# Design review: a two-helix minibinder for an anti-anti-sigma regulatory factor

The target is an anti-anti-sigma regulatory factor from Actinomycetes, a member of a protein family that helps control which genes bacteria transcribe; the sequence used here may be a single domain of it. Every structure below is a computer model, and every outcome is inferred from how a structure predictor rates the modelled interface, not from an experiment.

Target sequence: MPADPTERSEAHAGKPALVMVLDEPLDLPALCAHLRRRLVETDAVQVICDVRRLTHPSTTTLDALARLQLTARRLGCRLWLHHPHPRLRALLELAGLSEVIPSKPP

The site combines two target helices with nearby strand and loop residues. One helix offers T59, D63, A66, R67, L70, R73 and R74, a strip that mixes greasy and positively charged side chains. The other offers L91, E93, L94 and A95, and runs into a loop with G96, L97 and V100. R78 sits on a strand at the edge.

The binder is a 65-residue minibinder that meets this surface with two helices.

Starting design: MSEKKKKELEAYKELFKAQTELLFDLLEEAEKNKNTEKIEEVIEKLEKSLDKAIKGFKKLFKKLN

Structure prediction before any mutation:
Amino acid sequence: MPADPTERSEAHAGKPALVMVLDEPLDLPALCAHLRRRLVETDAVQVICDVRRLTHPSTTTLDALARLQLTARRLGCRLWLHHPHPRLRALLELAGLSEVIPSKPP
Amino acid sequence: MSEKKKKELEAYKELFKAQTELLFDLLEEAEKNKNTEKIEEVIEKLEKSLDKAIKGFKKLFKKLN
């Protein structure tokens, strides 16, 4: 078993990655504040959002995820979804947001 | 939803996808140049595009529910 990622582990060699586990409800202001605080601490250039618990996404879910991505980009990092539920993938595709909020490549 | 509405949604979706692809390309260029002012300008445009897309999608999603 390779070493599993943690909030402080790097996804790949090079720059550190920040891991966030998201659960409903998504409190966008709190998520943005948490992201900003963690990026100051770690110099991360990637944020990996574990979204396996988002099993009944709504338009509010998509709005929050997209805005979180834009907040990350303002802070110099990129957000990737990890383990998106099939419903979330389908909703992202239906709304045309799959490129705004990309999934982490394997 | 009627076939006419489905086609209108797909047309808006294609336009939004093309616009966001362009905006993300511009964002990557601004990031490479470390041009903070341009980064903010492009992100503001992305936010406005997102507002329009979510508003339109909420109307459709409400009907689907």

In the starting model, helix 1 of the binder sets F16 on the target's L97, F24 on R73 and V100, and L27 on R73. Its acids E28 and E31 pair with the target's arginines. Helix 2 runs from E40 and E47, both paired with R74, through L46 on L70 and L50 on A66 and R67, to F57 and F61 near L91. This is the first working design. Each candidate below changes two residues of the current working design, and replaces it only if it ranks better.

## 1. Candidate E40A and E47D

The swaps E40A and E47D, both on helix 2, give a candidate that ranks worse, so the starting design stays. Before, E40 and E47 each form a salt bridge with the target's R74. A40 has no charge and only grazes R74, while D47 pairs with R67 instead. The likely cost is that R74 loses both of its acidic partners.

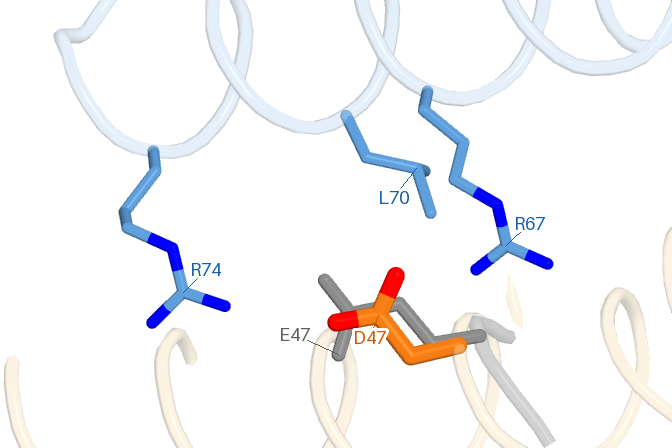
E47D on the binder, with the old side chain in gray, the new one in orange and target residues R67, L70 and R74 in blue. Each close-up shows one of several predicted models, with close polar atoms joined by dashes; the text goes by what most predictions agree on, which may be fewer bonds.

## 2. Candidate E28D and L50K

With E28D on helix 1 and L50K on helix 2, the candidate is predicted to bind far more weakly, and the working design is unchanged. E28 pairs with the target's R78, and L50 packs on A66 and R67. In the new model the binder sits differently, and neither D28 nor K50 keeps a steady contact. A plausible reason is that K50 brings a positive charge to a spot where leucine had rested beside an arginine, though the pair cannot be separated.

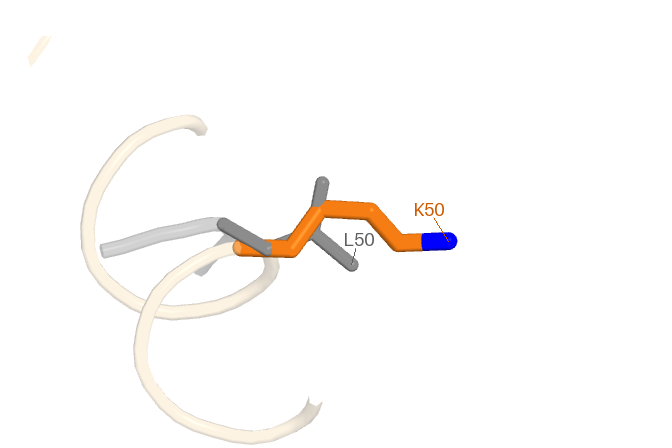
L50K, with the old binder laid onto the new pose; no target residue is close enough to be drawn.

## 3. Candidate K13S and L50Y

Swapping K13S and L50Y is expected to hurt: the candidate ranks worse and is set aside. K13, on helix 1, hydrogen-bonds to the backbone of the target's E93 and lies on G96; S13 bonds to the backbone of L94 and touches A95. On helix 2, Y50 touches A66, L70 and V100 and adds a hydrogen bond to Q69, where L50 had covered A66 and R67. On paper that is no poorer a set of contacts, so they do not explain the drop.

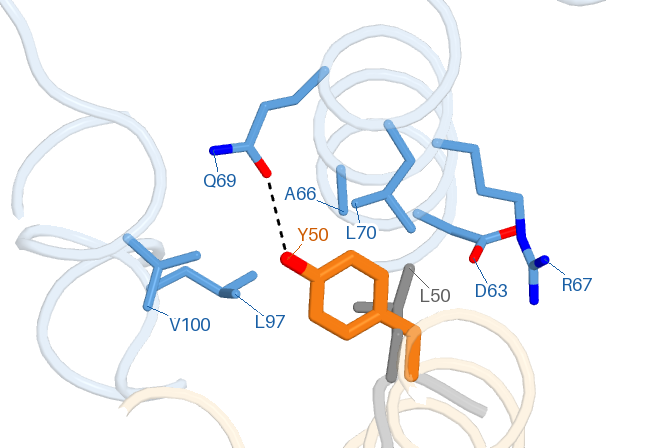
L50Y on helix 2, with target residues D63, A66, R67, Q69, L70, L97 and V100.

## 4. Candidate L27Y and F61K

L27Y on helix 1 and F61K on helix 2 together rank far worse, and the working design carries on. L27 packs on the target's R73, and F61 packs on L91. For this candidate the model settles on no reliable placement, so there are no new contacts to interpret. One reasonable inference is that a charged lysine is a poor replacement for an aromatic ring beside a leucine, but L27Y may share the blame.

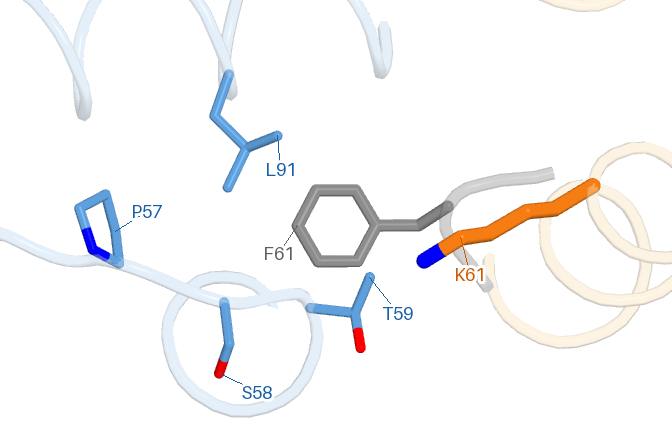
F61K, with the variant laid onto the earlier design's pose and target residues P57, S58, T59 and L91.

## 5. Candidate F16L and L46Y

The candidate with F16L and L46Y ranks worse than the working design, which therefore stays. L16 still packs on the target's L97 and also reaches V100; Y46 still packs on L70 and reaches V100 too. Elsewhere, L50 loses its packing on A66. The disturbance of that neighbor may matter, but the new contacts at the swapped positions do not themselves account for the result.

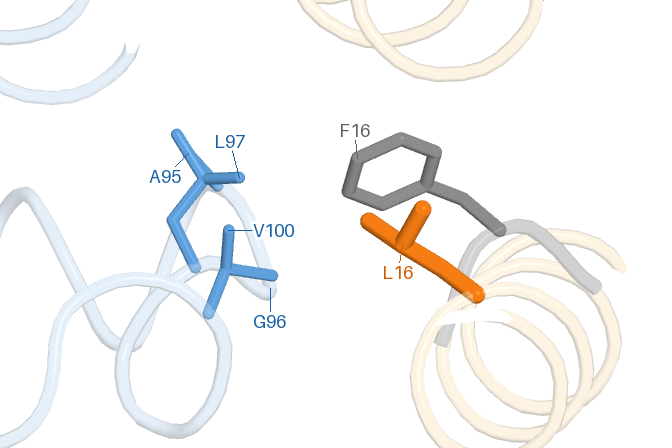
F16L on helix 1, with target residues A95, G96, L97 and V100.

## 6. Candidate E21R and F61Y

E21R and F61Y leave the ranking about where it was, and the working design is kept. On helix 1, E21 sits near the target's E99, like charge facing like; R21 turns this into a salt bridge. On helix 2, Y61 keeps the packing on L91 and adds T59 and L94. Both changes look favorable, yet no gain is predicted. The salt bridge may lie too far toward the edge to count for much.

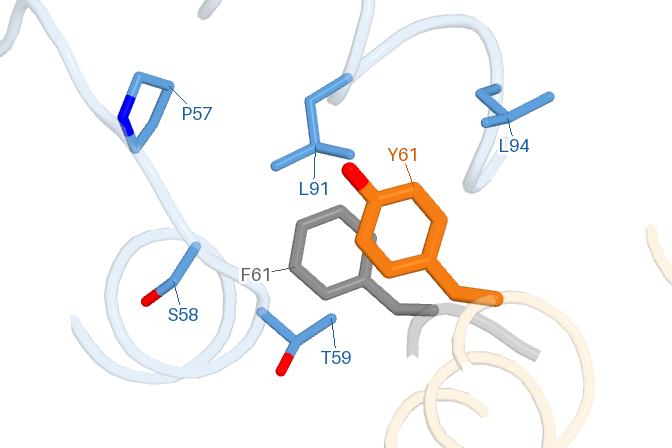
F61Y on helix 2, with target residues P57, S58, T59, L91 and L94.

## 7. Candidate T20S and K58L

T20S on helix 1 and K58L on helix 2 make a candidate that ranks far worse, so nothing is carried forward. T20 only grazes the target's V100, whereas K58 packs on T59. In the new model the binder shifts to another pose, and both S20 and L58 are left without steady contact. L58 may suit the polar threonine less well than lysine does, but the contacts alone do not show why the whole pose moves.

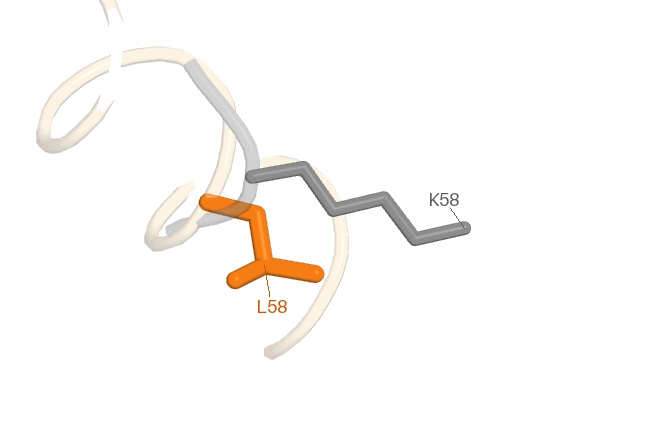
K58L, with the old binder laid onto the new pose; no target residue is close enough to be drawn.

## 8. Candidate F24D and K58S

Together, F24D and K58S are predicted to weaken binding, and the working design remains in place. F24, on helix 1, packs on the target's R73 and V100. D24 gains a salt bridge with R73 but gives up V100. S58 still packs on T59, and I54 newly reaches L97. The probable loss is greasy surface at position 24, which one added charge pair does not repay.

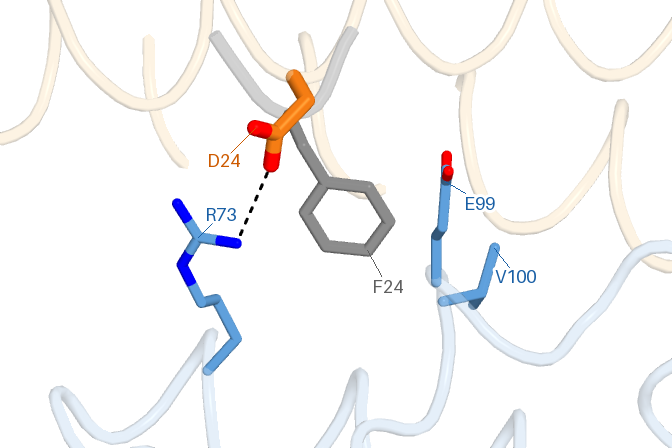
F24D on helix 1, with target residues R73, E99 and V100.

## 9. Candidate F16Y and E47M

F16Y and E47M give a candidate that ranks worse; the working design is still the starting one. Y16 packs on the target's L97 just as F16 does. M47 trades the salt bridge with R74 for packing on L70, and nearby I43 also loses its contact with R74. Leaving that arginine with less support is a likely cost, although F16Y changes at the same time.

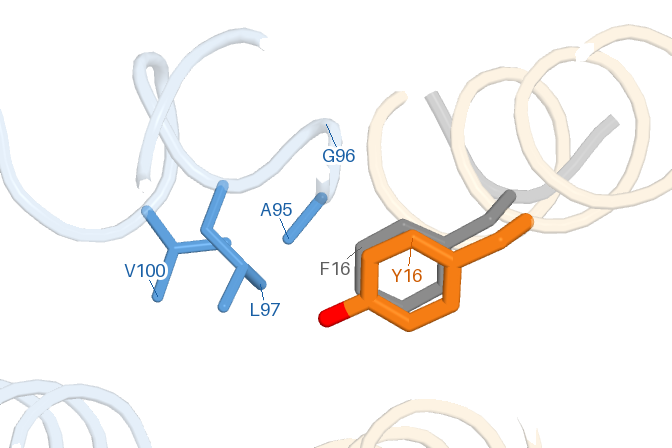
F16Y on helix 1, with target residues A95, G96, L97 and V100.

## 10. Candidate K13L and E47S

The swaps K13L and E47S are expected to hurt, and the candidate is dropped. L13 cannot replace the lysine side chain's hydrogen bond to the backbone of the target's E93, and merely brushes L94. S47 forms a hydrogen bond with R67 in place of the salt bridge with R74. Both positions lose a polar or charged interaction, which fits the lower rank.

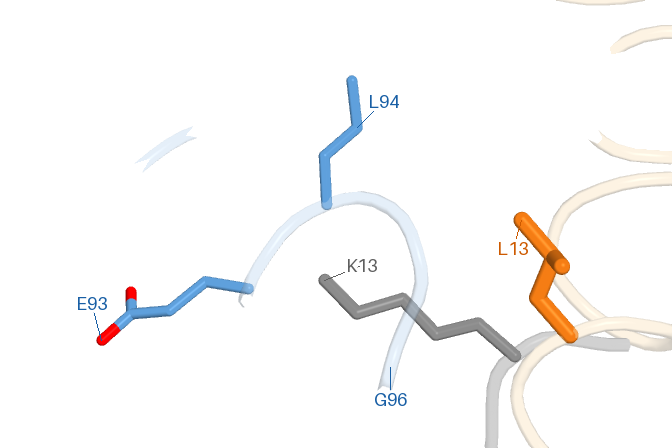
K13L on helix 1, with target residues E93, L94 and G96.

## 11. Candidate K13R and A53F

K13R on helix 1 and A53F on helix 2 form a candidate that ranks better, and it becomes the new working design. R13 keeps the positive charge and hydrogen-bonds to the backbone of both E93 and L94 on the target, while packing on A95. A53 had made no steady contact; F53 packs on A95 and L97. The larger aromatic side chain probably fills space that alanine left unused, but the two swaps are not tested apart.

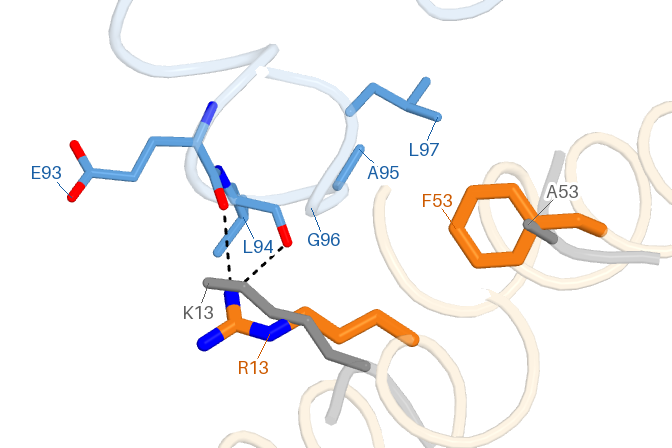
K13R and A53F, with target residues E93, L94, A95, G96 and L97.

## 12. Candidate L27I and I39S

Built on the new working design, L27I and I39S rank far worse, and neither is kept. I27 moves from the target's R73 to L70, and S39 loses the slight touch I39 had on R73 and R74. R13 and K17 pick up salt bridges with E93 and E99, but E31 loses its pairs with R73 and R78, and L9 leaves L94. The loss of E31's charge pairing is a likely contributor.

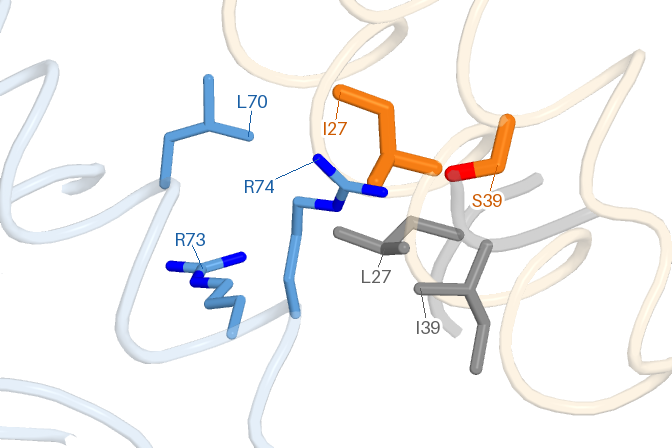
L27I and I39S, with target residues L70, R73 and R74.

## 13. Candidate F16Y and E31V

With F16Y and E31V, both on helix 1, the candidate is predicted to bind far more weakly, so the working design holds. E31 forms salt bridges with the target's R73 and R78; V31 has no charge and only skims R73 and G76. Y16 loses steady contact this time, and I43 comes off R73. K17 gains a pair with E99. Removing an acid that faces two arginines probably costs more than that gain returns.

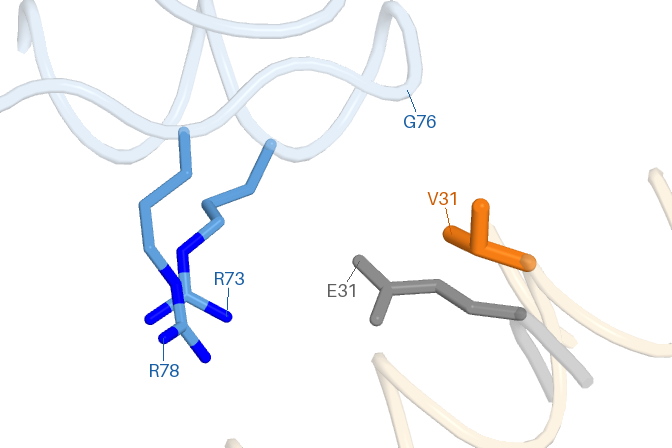
E31V on helix 1, with target residues R73, G76 and R78.

## 14. Candidate L9K and E44K

L9K and E44K yield a candidate that ranks worse, leaving the working design as it was. L9, near the start of helix 1, packs on the target's L94; K9 finds no steady contact. On helix 2, position 44 grazes R74 before and after, but now with a positive charge near a positive charge. E28 gains a salt bridge with R73. Losing the greasy contact at L94 is one likely reason for the decline.

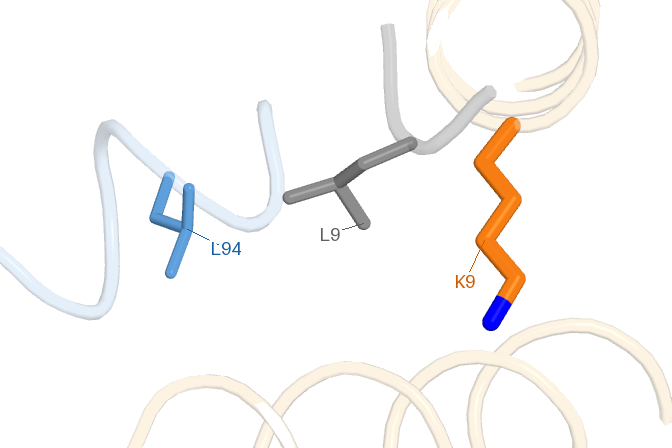
L9K on helix 1, with target residue L94.

## 15. Candidate F57H and F61L

F57H and F61L, one helical turn apart on helix 2, make a candidate that ranks far worse. The working design stays. F57 packs on the target's T59, L91, L94 and A95, but H57 keeps only A95. F61 covers L91 and L94, but L61 keeps only L94. Replacing two phenylalanines with smaller side chains likely uncovers this greasy patch.

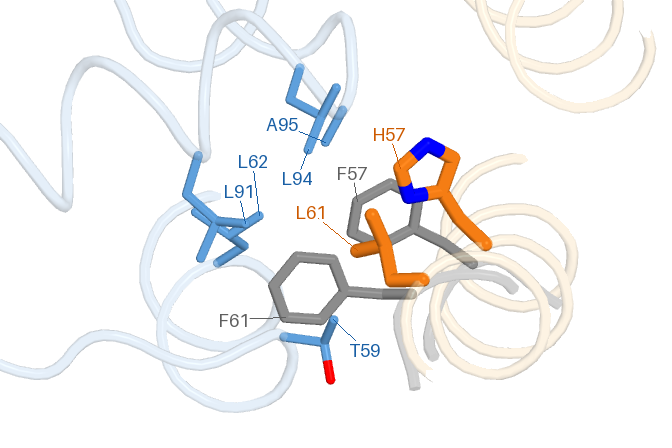
F57H and F61L, with target residues T59, L62, L91, L94 and A95.

## 16. Candidate L9F and E28Y

The swaps L9F and E28Y on helix 1 rank worse, and the working design continues. F9 only brushes the target's L94, which L9 had packed against. Position 28 grazes R73 and R78 both before and after, but Y28 lacks the acid's charge. E31 also loses its salt bridge with R78, and F61 trades L94 for T59. Less negative charge near these arginines is a plausible part of the cause.

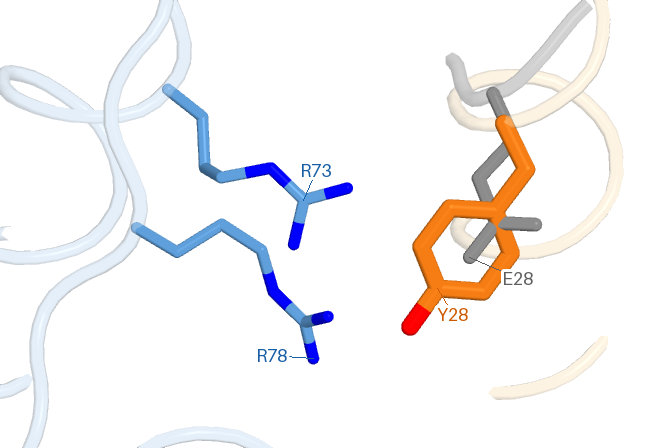
E28Y on helix 1, with target residues R73 and R78.

## 17. Candidate I54M and K58R

I54M and K58R, both on helix 2, rank better and become the working design. M54 keeps I54's packing on the target's D63 and adds T59. R58 still packs on T59 and now hydrogen-bonds to T59 and T60. R13 loses its bond to the backbone of L94, and F57 leaves L91, so the gain is not free. Arginine's capacity for several hydrogen bonds probably suits these threonines, with M54's share unresolved.

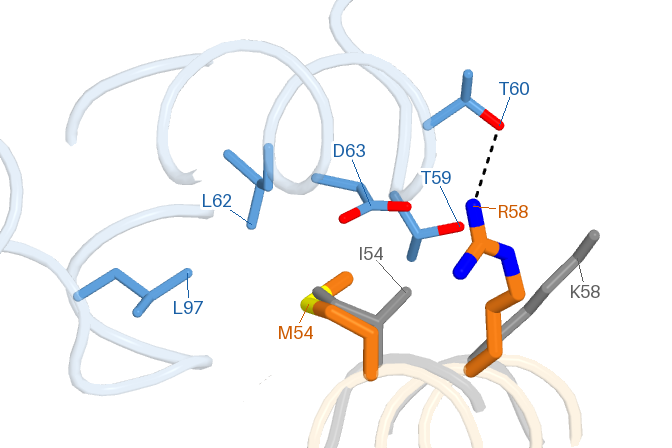
I54M and K58R, with target residues T59, T60, L62, D63 and L97.

This last candidate is the overall best, and it ranks far better than the starting design. It carries four swaps: K13R, A53F, I54M and K58R.

Final design: MSEKKKKELEAYRELFKAQTELLFDLLEEAEKNKNTEKIEEVIEKLEKSLDKFMKGFRKLFKKLN

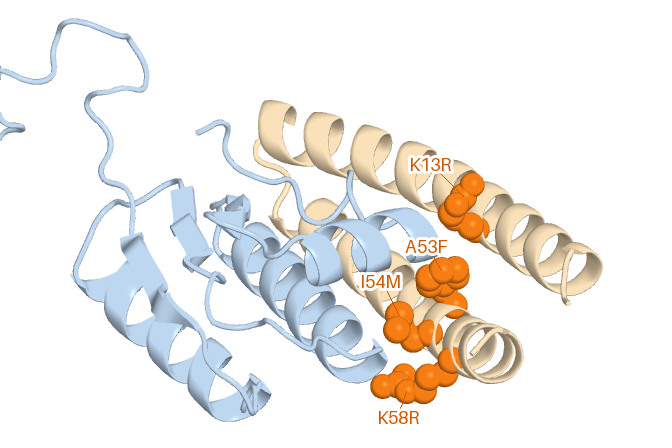
The whole final complex, with the target in pale blue, the binder in pale orange and the side chains that differ from the start as orange spheres.

## What this target wants from a binder

The predictions favor a greasy core flanked by charge. On helix 2, F57 and F61 cover the T59, L91, L94 and A95 area. Position 61 tolerates tyrosine, while candidates with lysine or leucine there fall far behind. F53 adds to this patch. L50 and L46 serve the A66 to L70 stretch, and no replacement tried at either helps.

On helix 1, the predictions favor leucine at 9 and 27 and phenylalanine at 16 and 24. Extra contacts or a similar shape did not rescue the alternatives tried, though each came with a second swap.

Around R67, R73, R74 and R78, the binder should present acids: E28, E31, E40, E47 and D51. Swaps at the four glutamates all sit in lower-ranked candidates, including the shorter aspartate at 28 and 47; D51 was never varied. Positions 13 and 58 appear to prefer long, positively charged side chains, with arginine in the best design at both.

What to avoid is lysine in place of a buried greasy residue, loss of the acids facing the arginines, and trust in contact counts alone, since several candidates gain contacts and still rank no better. Because every candidate pairs two swaps, these remain leanings rather than proven single-residue effects.